# Substitutions in an antibody Fv against the protease Prp

Target, the ribosomal processing cysteine protease Prp from Eubacteriales: MIQITIYKKPDNQYKGFQVIGHADSVEEGADLVCCSVSVLTINLVNSLDTFTDDEFEVTEQEELGLVQVTFKNPLSDKALLLMDSFDLGVHSIEEQYDIWLKVITREV

Starting Fv: VH: QVQLVQSGAEVKKPGSSVKVSCKASGGTFDDSSYHWVRQAPGQGLEYLGYIWPFNDFTNYNEKFKGRVTITADKSTSTAYMELSSLRSEDTAVYYCARDGPSKGNDKLAYWGQGTMVTVSS VL: DVVMTQSPLSLPVTLGQPASISCRSSQSLEGGFLLSYLYWFQQRPGQSPRRLIYKVSDRDSGVPDRFSGSGSGTDFTLKISRVEAEDVGVYYCMQSRHDPYTFGQGTKLEIK

This is the structural model for those sequences.
């Protein structure tokens, strides 16, 4: 199972996120979920780096399927749009494939 | 500026445990990862693991898993590393380090002064 | 574990001359992310390590411009254009692409 935790402040500002785990299945749907989450996560981090000046920390651990990001400041408009897009995308995947992906939003 | 101040030198007997502290100042404590690295006398650097204080997530070098515990106290802005079942080969200077402010991969930007841990009978 | 191999391990240099340190990883440090995973540290005698270079080629604040980093894949280089007396110490590369993070063996830079 892949778990995505999205961290928000009470004012709805993103503080960070964590993607962890693998969809350990031989079924074609599991491969689709793993690939889809990976592409969305990679595209998000690369887009934050390329298109924004926002400061963020990234840590990844391939064996754990881990990517975690912490934002250092309130998000710029560009970074907010990218995070909203990621949030939308991962919830859309979960809606169809909830046996392989769980998305949690936590207030911090 | 970010500063990391570690606890003082310790002399320990084999089989005991040591807990080293690393107090951070000059930044927001819980938005960066804190790492532990050691250096045996006359040797190179060896990575132990890290903590992400934001959610207390930890990952340890497999070599030390089961003997190392890394924790953080947000109220005092302090990271800790505890190493148990000490052996003479654990004699080393233990460093804490913190990630930097740059976007992306900015690992181990700031270092503490080191804590000498001597394990002898 | 990814092995980081430095060459040379001992580097005697005449003041004012250039120096070059090679670091080779046992696995590629490339990935799908546009991130860089190679760092250089300096440890002067009796001191803590100090980061000089991150993201392969980015100098830390306060690091003189005579230090430069380069490389990709498995092959990386630290260059000092003109060695000064304060550069004496041990230099380490480190990778953060693979778990655990690993350091090279160190290169001891000395003045002849």
């Amino acid at each position: 199972m892949i778990q995505i935790t999205i961290y928000k402040k009470p004012d709805n500002q993103y503080k960070g996120f964590q993607v962890i785990g693998h969809a350990d299945s031989v079924e074609e749907g599991a491969d689709l979920v793993c690939c889809s989450v990976s592409v969305l996560t990679i595209n998000l981090v690369n887009s934050l780096d390329t298109f924004t000046d926002d400061e963020f920390e990234v840590t990844e651990q391939e064996e754990l399927g881990l990517v975690q990001v912490t934002f250092k400041n309130p998000l710029s408009d560009k970074a907010l749009l990218l995070m909203d897009s990621f949030d939308l995308g991962v919830h859309s995947i979960e809606e169809q494939y909830d046996i392989w992906l769980k998305v949690i939003t936590r207030e911090v | 500026q970010v500063q990391l101040v570690q606890s003082g030198a310790e002399v320990k007997k084999p089989g005991s445990s040591v807990k080293v502290s690393c107090k951070a100042s000059g930044g927001t404590f819980d938005d960066s990862s804190y790492h532990w690295v050691r250096q045996a006398p006359g040797q190179g650097l060896e990575y132990l693991g890290y903590i992400w204080p934001f959610n207390d997530f930890t990952n340890y070098n497999e070599k030390f898993k089961g003997r190392v515990t890394i924790t953080a106290d947000k109220s005092t802005s302090t990271a800790y590393m505890e190493l148990s079942s000490l052996r003479s080969e654990d004699t080393a200077v233990y460093y804490c380090a913190r990630d930097g402010p740059s976007k992306g991969n900015d690992k181990l930007a700031y270092w503490g002064q080191g804590t000498m841990v001597t394990v002898s009978s | 574990d990814v092995v980081m191999t430095q060459s040379p391990l001992s580097l005697p240099v005449t003041l004012g001359q250039p120096a070059s340190i090679s670091c080779r990883s046992s696995q590629s440090l490339e990935g799908g992310f546009l991130l860089s995973y190679l760092y250089w540290f300096q440890q002067r005698p009796g001191q803590s390590p100090r980061r000089l270079i991150y993201k392969v080629s980015d100098r830390d604040s306060g690091v003189p411009d005579r230090f430069s980093g380069s490389g990709s894949g498995t092959d990386f280089t630290l260059k000092i254009s003109r060695v000064e007396a304060e550069d004496v110490g041990v230099y380490y590369c480190m990778q953060s692409r693979h778990d655990p993070y690993t350091f090279g063996q160190g290169t001891k830079l000395e003045i002849k």

Numbering is sequential along each chain. Structures and binding changes are all computational predictions, with nothing measured at the bench.

The site centres on the target strand from F56 to Q61. Heavy-chain CDR-H3 lies along it, while CDR-H2 covers the adjoining sheet around target Y7, L66 and T70, and CDR-H1 reaches target K72. Light-chain CDR-L1 rests on the helix bearing target I42 and N46, and CDR-L3 meets target Q61 and E62. The starting Fv is the first running best.

1. The heavy-chain N59Y and N105Y variant, set against the running best, is a weaker predicted binder. In CDR-H2, Y59 still rests on target Q61 but lacks the asparagine's hydrogen bond to it. In CDR-H3, N105 only grazes target V58, whereas Y105 packs against target V58 and E60 and hydrogen-bonds to the latter. The added contacts leave the decline unexplained, and neither substitution is kept.

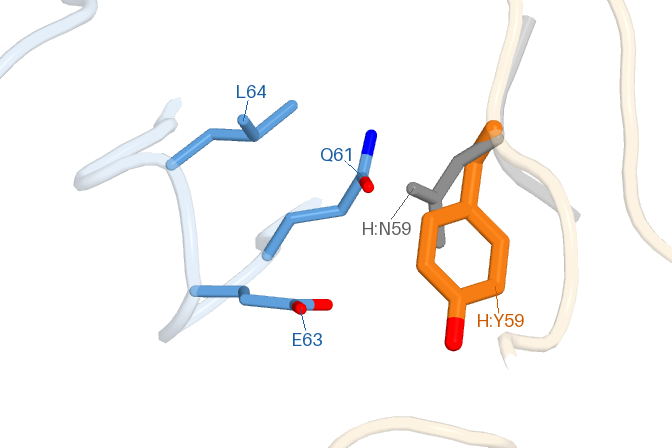
Heavy-chain N59Y near target Q61, E63 and L64, with the old side chain gray, the new one orange and target residues blue. Dashes in these pictures mark polar contacts in a single prediction; the text goes by what most predictions agree on, which may be fewer bonds.

2. In the modelled complex, the light-chain F33H variant binds about as favorably as the running best. F33, in CDR-L1, nestles among target T41, I42, V45, E60 and V67. Histidine loses V45 but hydrogen-bonds to E60, while the neighbouring light-chain backbone loses its bonds to target N46. These changes may offset each other. F33 stays.

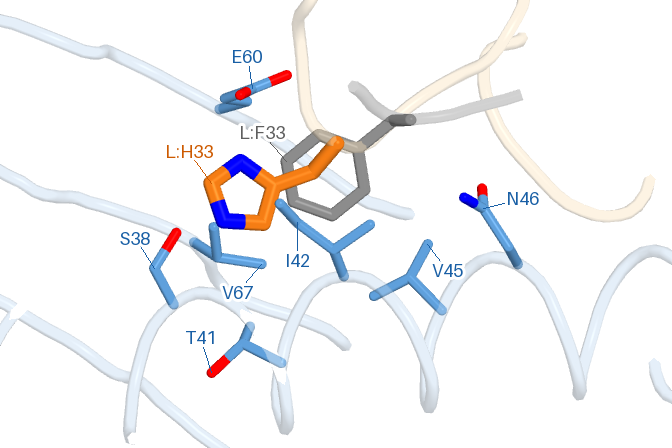
Light-chain F33H among target T41, I42, V45, N46, E60 and V67.

3. What light-chain G32P does to predicted binding, relative to the running best, is improve it. Glycine offers only a backbone hydrogen bond to target N46. Proline preserves that bond and lays its ring against target I42, and elsewhere heavy-chain W52 gains contact with target Q18. Covering the hydrophobic isoleucine probably helps, and proline may also stiffen CDR-L1. G32P is carried forward.

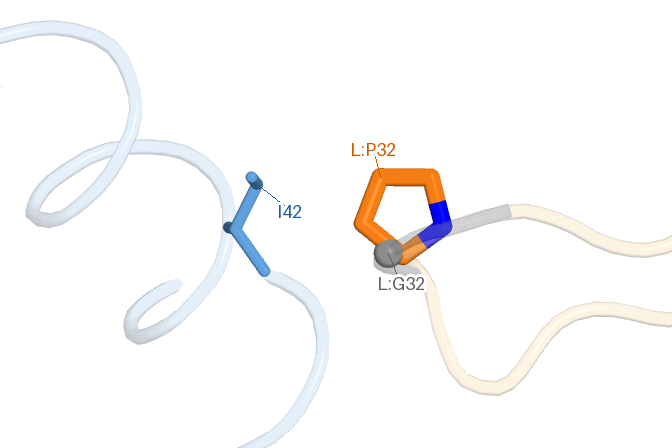
Light-chain G32P beside target I42.

4. Bottom line on light-chain S36K: predicted binding is essentially unaffected. Neither serine nor lysine makes a lasting target contact from this CDR-L1 position, so the new charge apparently finds no partner. S36 stays.

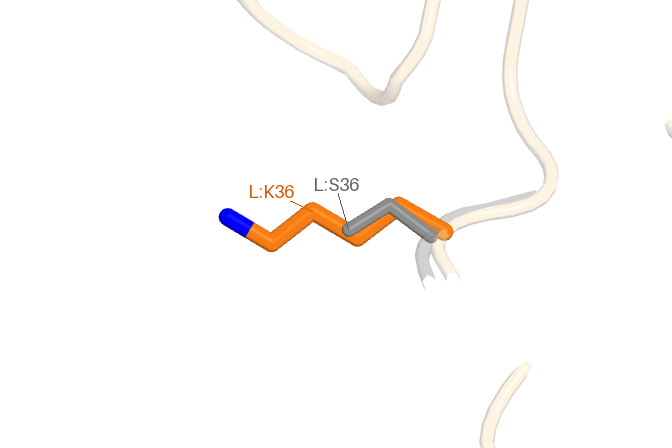
Light-chain S36K, with no target residue close enough to draw.

5. If we introduce heavy-chain D31W and light-chain L34Y, we see looser predicted binding. In CDR-H1, W31 trades a backbone hydrogen bond to target K72 for one to T70 and spreads over target Y7, K15, T70 and V108. Meanwhile heavy-chain W52 loses its bond to target T70 and contact with Q18, and heavy-chain F54 leaves target K15. Light-chain Y34 meets target N46 as leucine does. The new tryptophan may crowd CDR-H2, though it is not tested alone. Both substitutions are dropped.

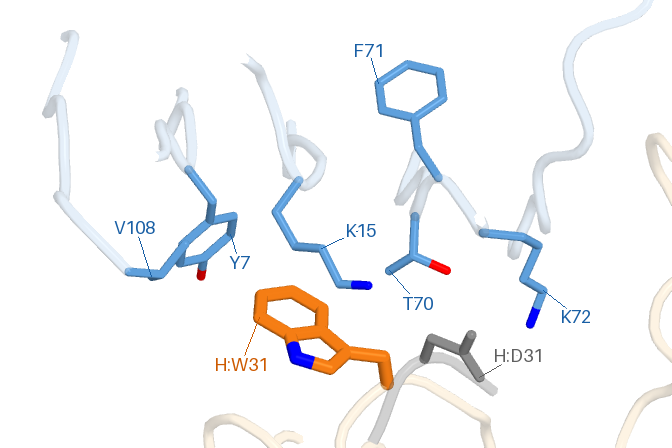
Heavy-chain D31W near target Y7, K15, T70, K72 and V108.

6. The heavy-chain S102G variant, set against the running best, is predicted to be a roughly equivalent binder. Either residue merely brushes target F56 from CDR-H3, suggesting that the serine hydroxyl contributes little. S102 stays.

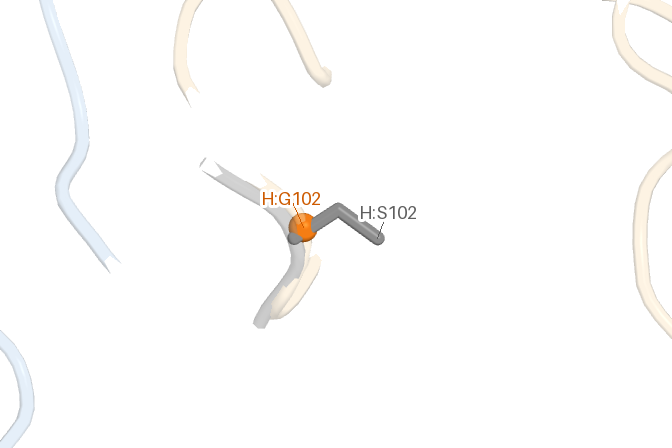
Heavy-chain S102G, with no target residue close enough to draw.

7. In the computed complex, the heavy-chain N59E variant binds about as favorably as the running best. Glutamate remains against target Q61, which loses its hydrogen bonds to both this position and light-chain D99. Those bonds seem dispensable, so the bond lost in round 1 is unlikely to explain that result alone. N59 stays.

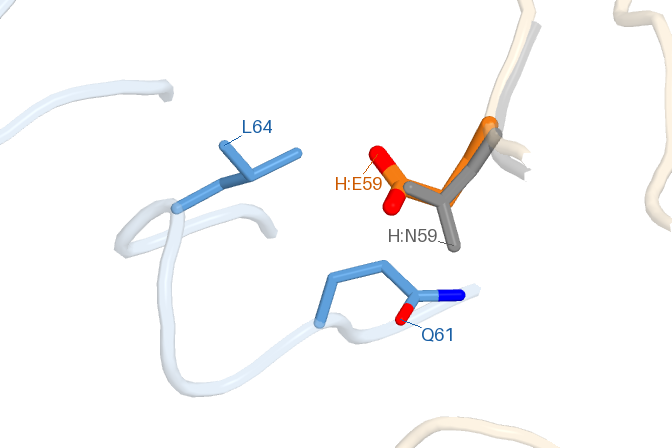
Heavy-chain N59E near target Q61 and L64.

8. What heavy-chain G100Q with light-chain L34K does to predicted binding is essentially nothing. In CDR-H3, G100 skims target K72, and Q100 has no persistent contact. Light-chain K34 retains leucine's packing and backbone hydrogen bond with target N46. Heavy-chain S102 gains a backbone bond to target F56, perhaps balancing the loss of CDR-H1's bonds to target K72. Neither substitution is kept.

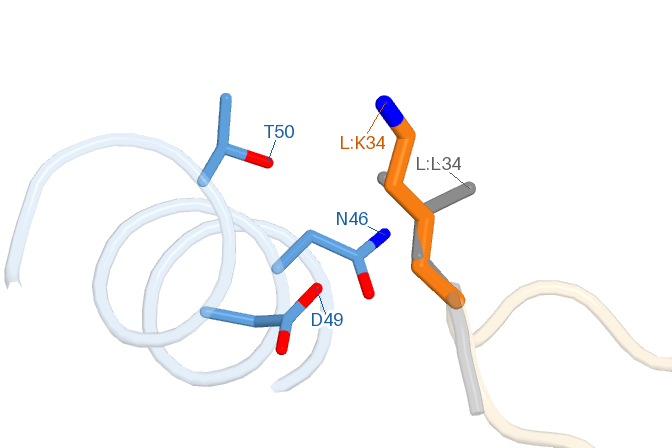
Light-chain L34K near target N46, D49 and T50.

9. Bottom line on heavy-chain W52V with light-chain D99A: improved predicted binding. W52 covers target Y7, Q18, Q68 and T70 and hydrogen-bonds to T70, whereas valine hardly reaches the sheet. In CDR-L3, A99 still touches target Q61, giving up a hydrogen bond but removing a negative charge near target E63. Heavy-chain D30 gains a salt bridge to target K15, while heavy-chain K107 loses its bridge to target E57. Relief of repulsion or of crowding could explain the gain, and this round cannot separate them. Both substitutions are carried forward.

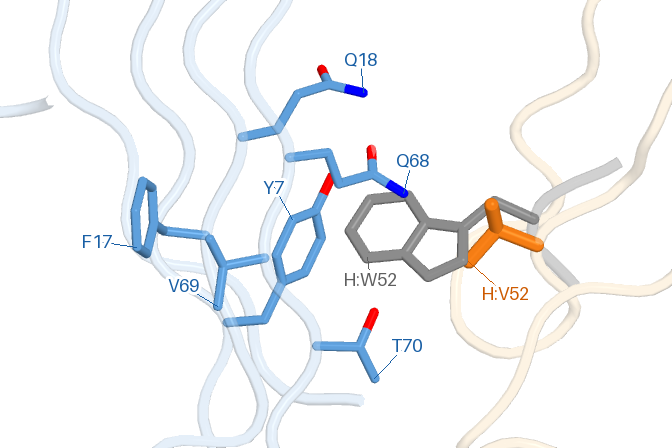
Heavy-chain W52V near target Y7, Q18, Q68 and T70.

10. If we introduce heavy-chain V52W and light-chain F33L, we see looser modelled binding than with the running best. Tryptophan regains target Y7, Q68 and T70, including the T70 hydrogen bond, and the salt-bridge changes of round 9 reverse. Light-chain L33 holds target I42 and V45 but loses T41, E60 and V67. Either substitution could be responsible, and neither is kept.

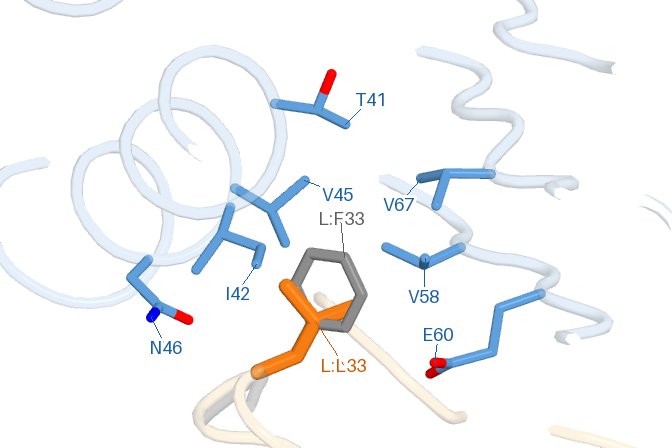
Light-chain F33L in the paired variant, among target T41, I42, V45, E60 and V67.

11. The variant with light-chain F33L alone, set against the running best, is a roughly equivalent predicted binder. Leucine touches target I42, V45 and E60, giving up T41 and V67 at no evident cost. The decline in round 10 therefore probably involves heavy-chain W52, alone or in combination with the leucine. F33 stays.

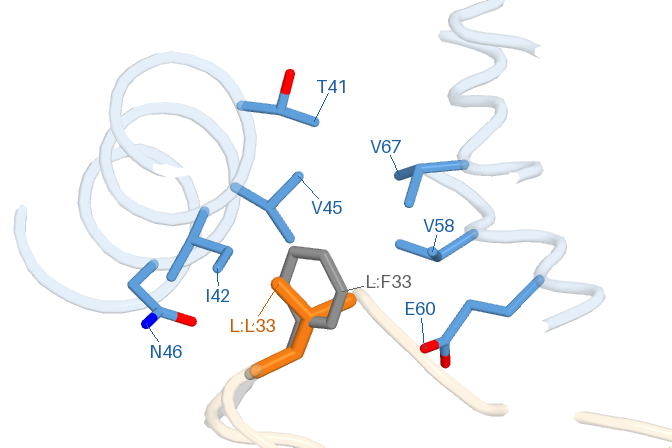
Light-chain F33L alone, among target T41, I42, V45, E60 and V67.

12. In the modelled complex, the heavy-chain V52W and F57L variant binds more favorably than the running best. L57 keeps phenylalanine's contact with target L66 but releases I20. Unlike valine, W52 engages the sheet, now lying against target E57 and T70 and hydrogen-bonding to T59. Heavy-chain Y50 gains a bond to target Q61, and the salt bridge to target K15 passes from heavy-chain D30 to D31. Given round 10, the smaller CDR-H2 neighbour may let tryptophan settle better, although F57L is not tested alone. Both substitutions are carried forward.

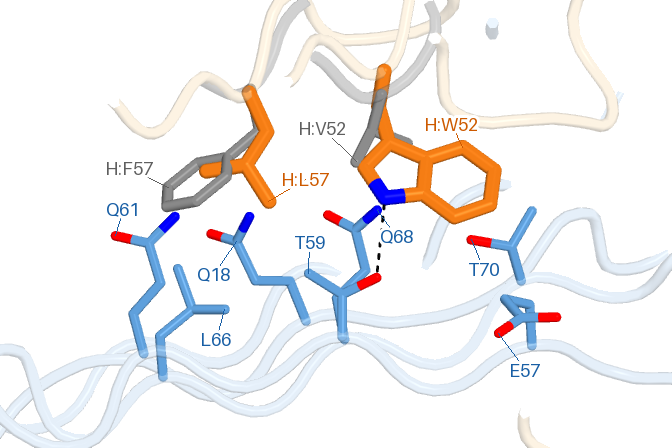
Heavy-chain F57L and V52W near target E57, T59, L66, Q68 and T70.

13. What light-chain L34H does to predicted binding is essentially nothing. Like leucine, tyrosine and lysine, histidine rests on target N46 and hydrogen-bonds to it through the backbone, which plausibly explains the tolerance. L34 stays.

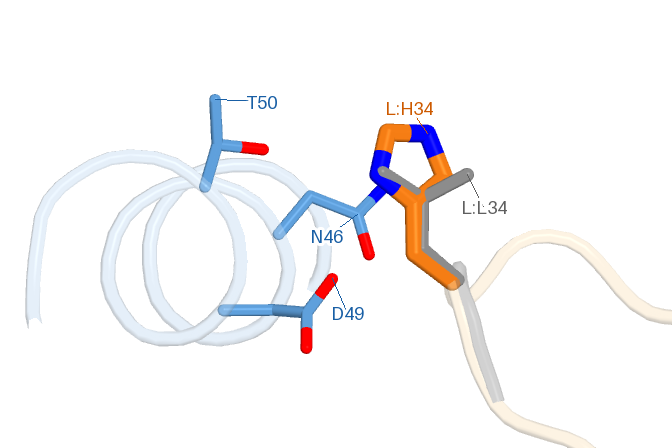
Light-chain L34H near target N46, D49 and T50.

14. Bottom line on heavy-chain D106Q: poorer predicted binding. D106 makes a backbone hydrogen bond to target E57, whereas glutamine holds no stable contact. Heavy-chain S102 also loses its backbone bond to target K72, and CDR-H1's contacts rearrange. Aspartate may support the shape of CDR-H3, even beside an acidic target residue. D106 stays.

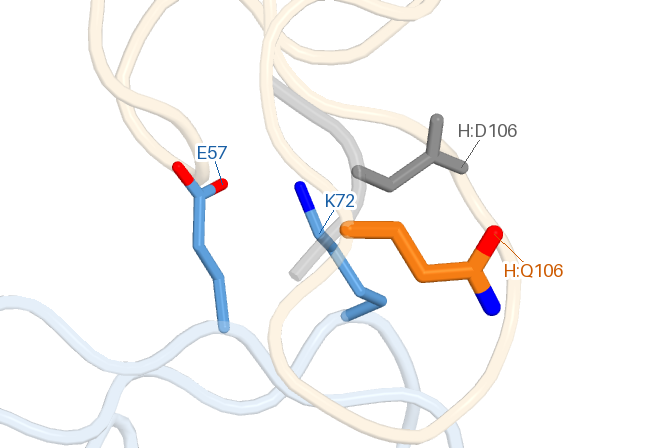
Heavy-chain D106Q near target E57 and K72.

The overall best is the round 12 design, predicted to bind far better than the start, with a confidently modelled interface. It carries light-chain G32P and D99A and heavy-chain F57L, with heavy-chain W52 restored.

Final Fv: VH: QVQLVQSGAEVKKPGSSVKVSCKASGGTFDDSSYHWVRQAPGQGLEYLGYIWPFNDLTNYNEKFKGRVTITADKSTSTAYMELSSLRSEDTAVYYCARDGPSKGNDKLAYWGQGTMVTVSS VL: DVVMTQSPLSLPVTLGQPASISCRSSQSLEGPFLLSYLYWFQQRPGQSPRRLIYKVSDRDSGVPDRFSGSGSGTDFTLKISRVEAEDVGVYYCMQSRHAPYTFGQGTKLEIK

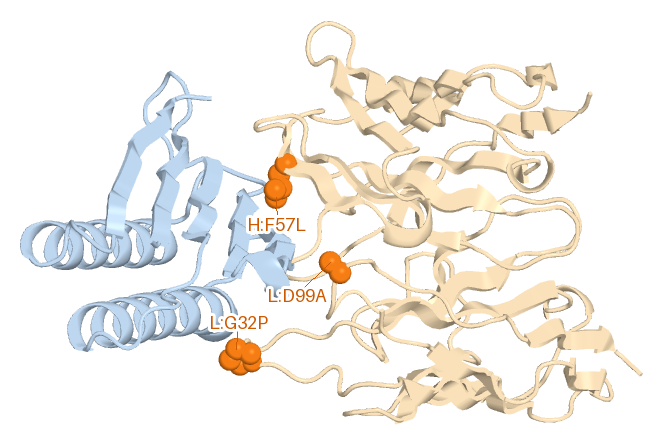
The final complex, with the target pale blue, the binder pale orange and side chains that differ from the start as orange spheres.

At the target helix, the predictions favor proline at light-chain 32 against target I42, the only gain traced to a single substitution. Light-chain F33 fills the adjacent, largely hydrophobic patch, though histidine or leucine alone does about as well. Light-chain 34 bonds to target N46 through its backbone and accepts varied side chains.

Along the central strand, the favored design uses backbone hydrogen bonds from heavy-chain G104 and D106, with aspartate preferred to glutamine at 106. Basic side chains meet the target's acids: heavy-chain K107 pairs with target E57, and light-chain R97 with target E60 and E62. Paired substitutions suggest a small, neutral residue at light-chain 99, near target E63. On the sheet, they favor heavy-chain W52 accompanied by leucine at 57, alongside the aromatic Y50 and F54.

The predictions argue against bulk added merely for contact, since the variants with heavy-chain W31, or Y59 and Y105, gain contacts at the substituted positions yet fare worse.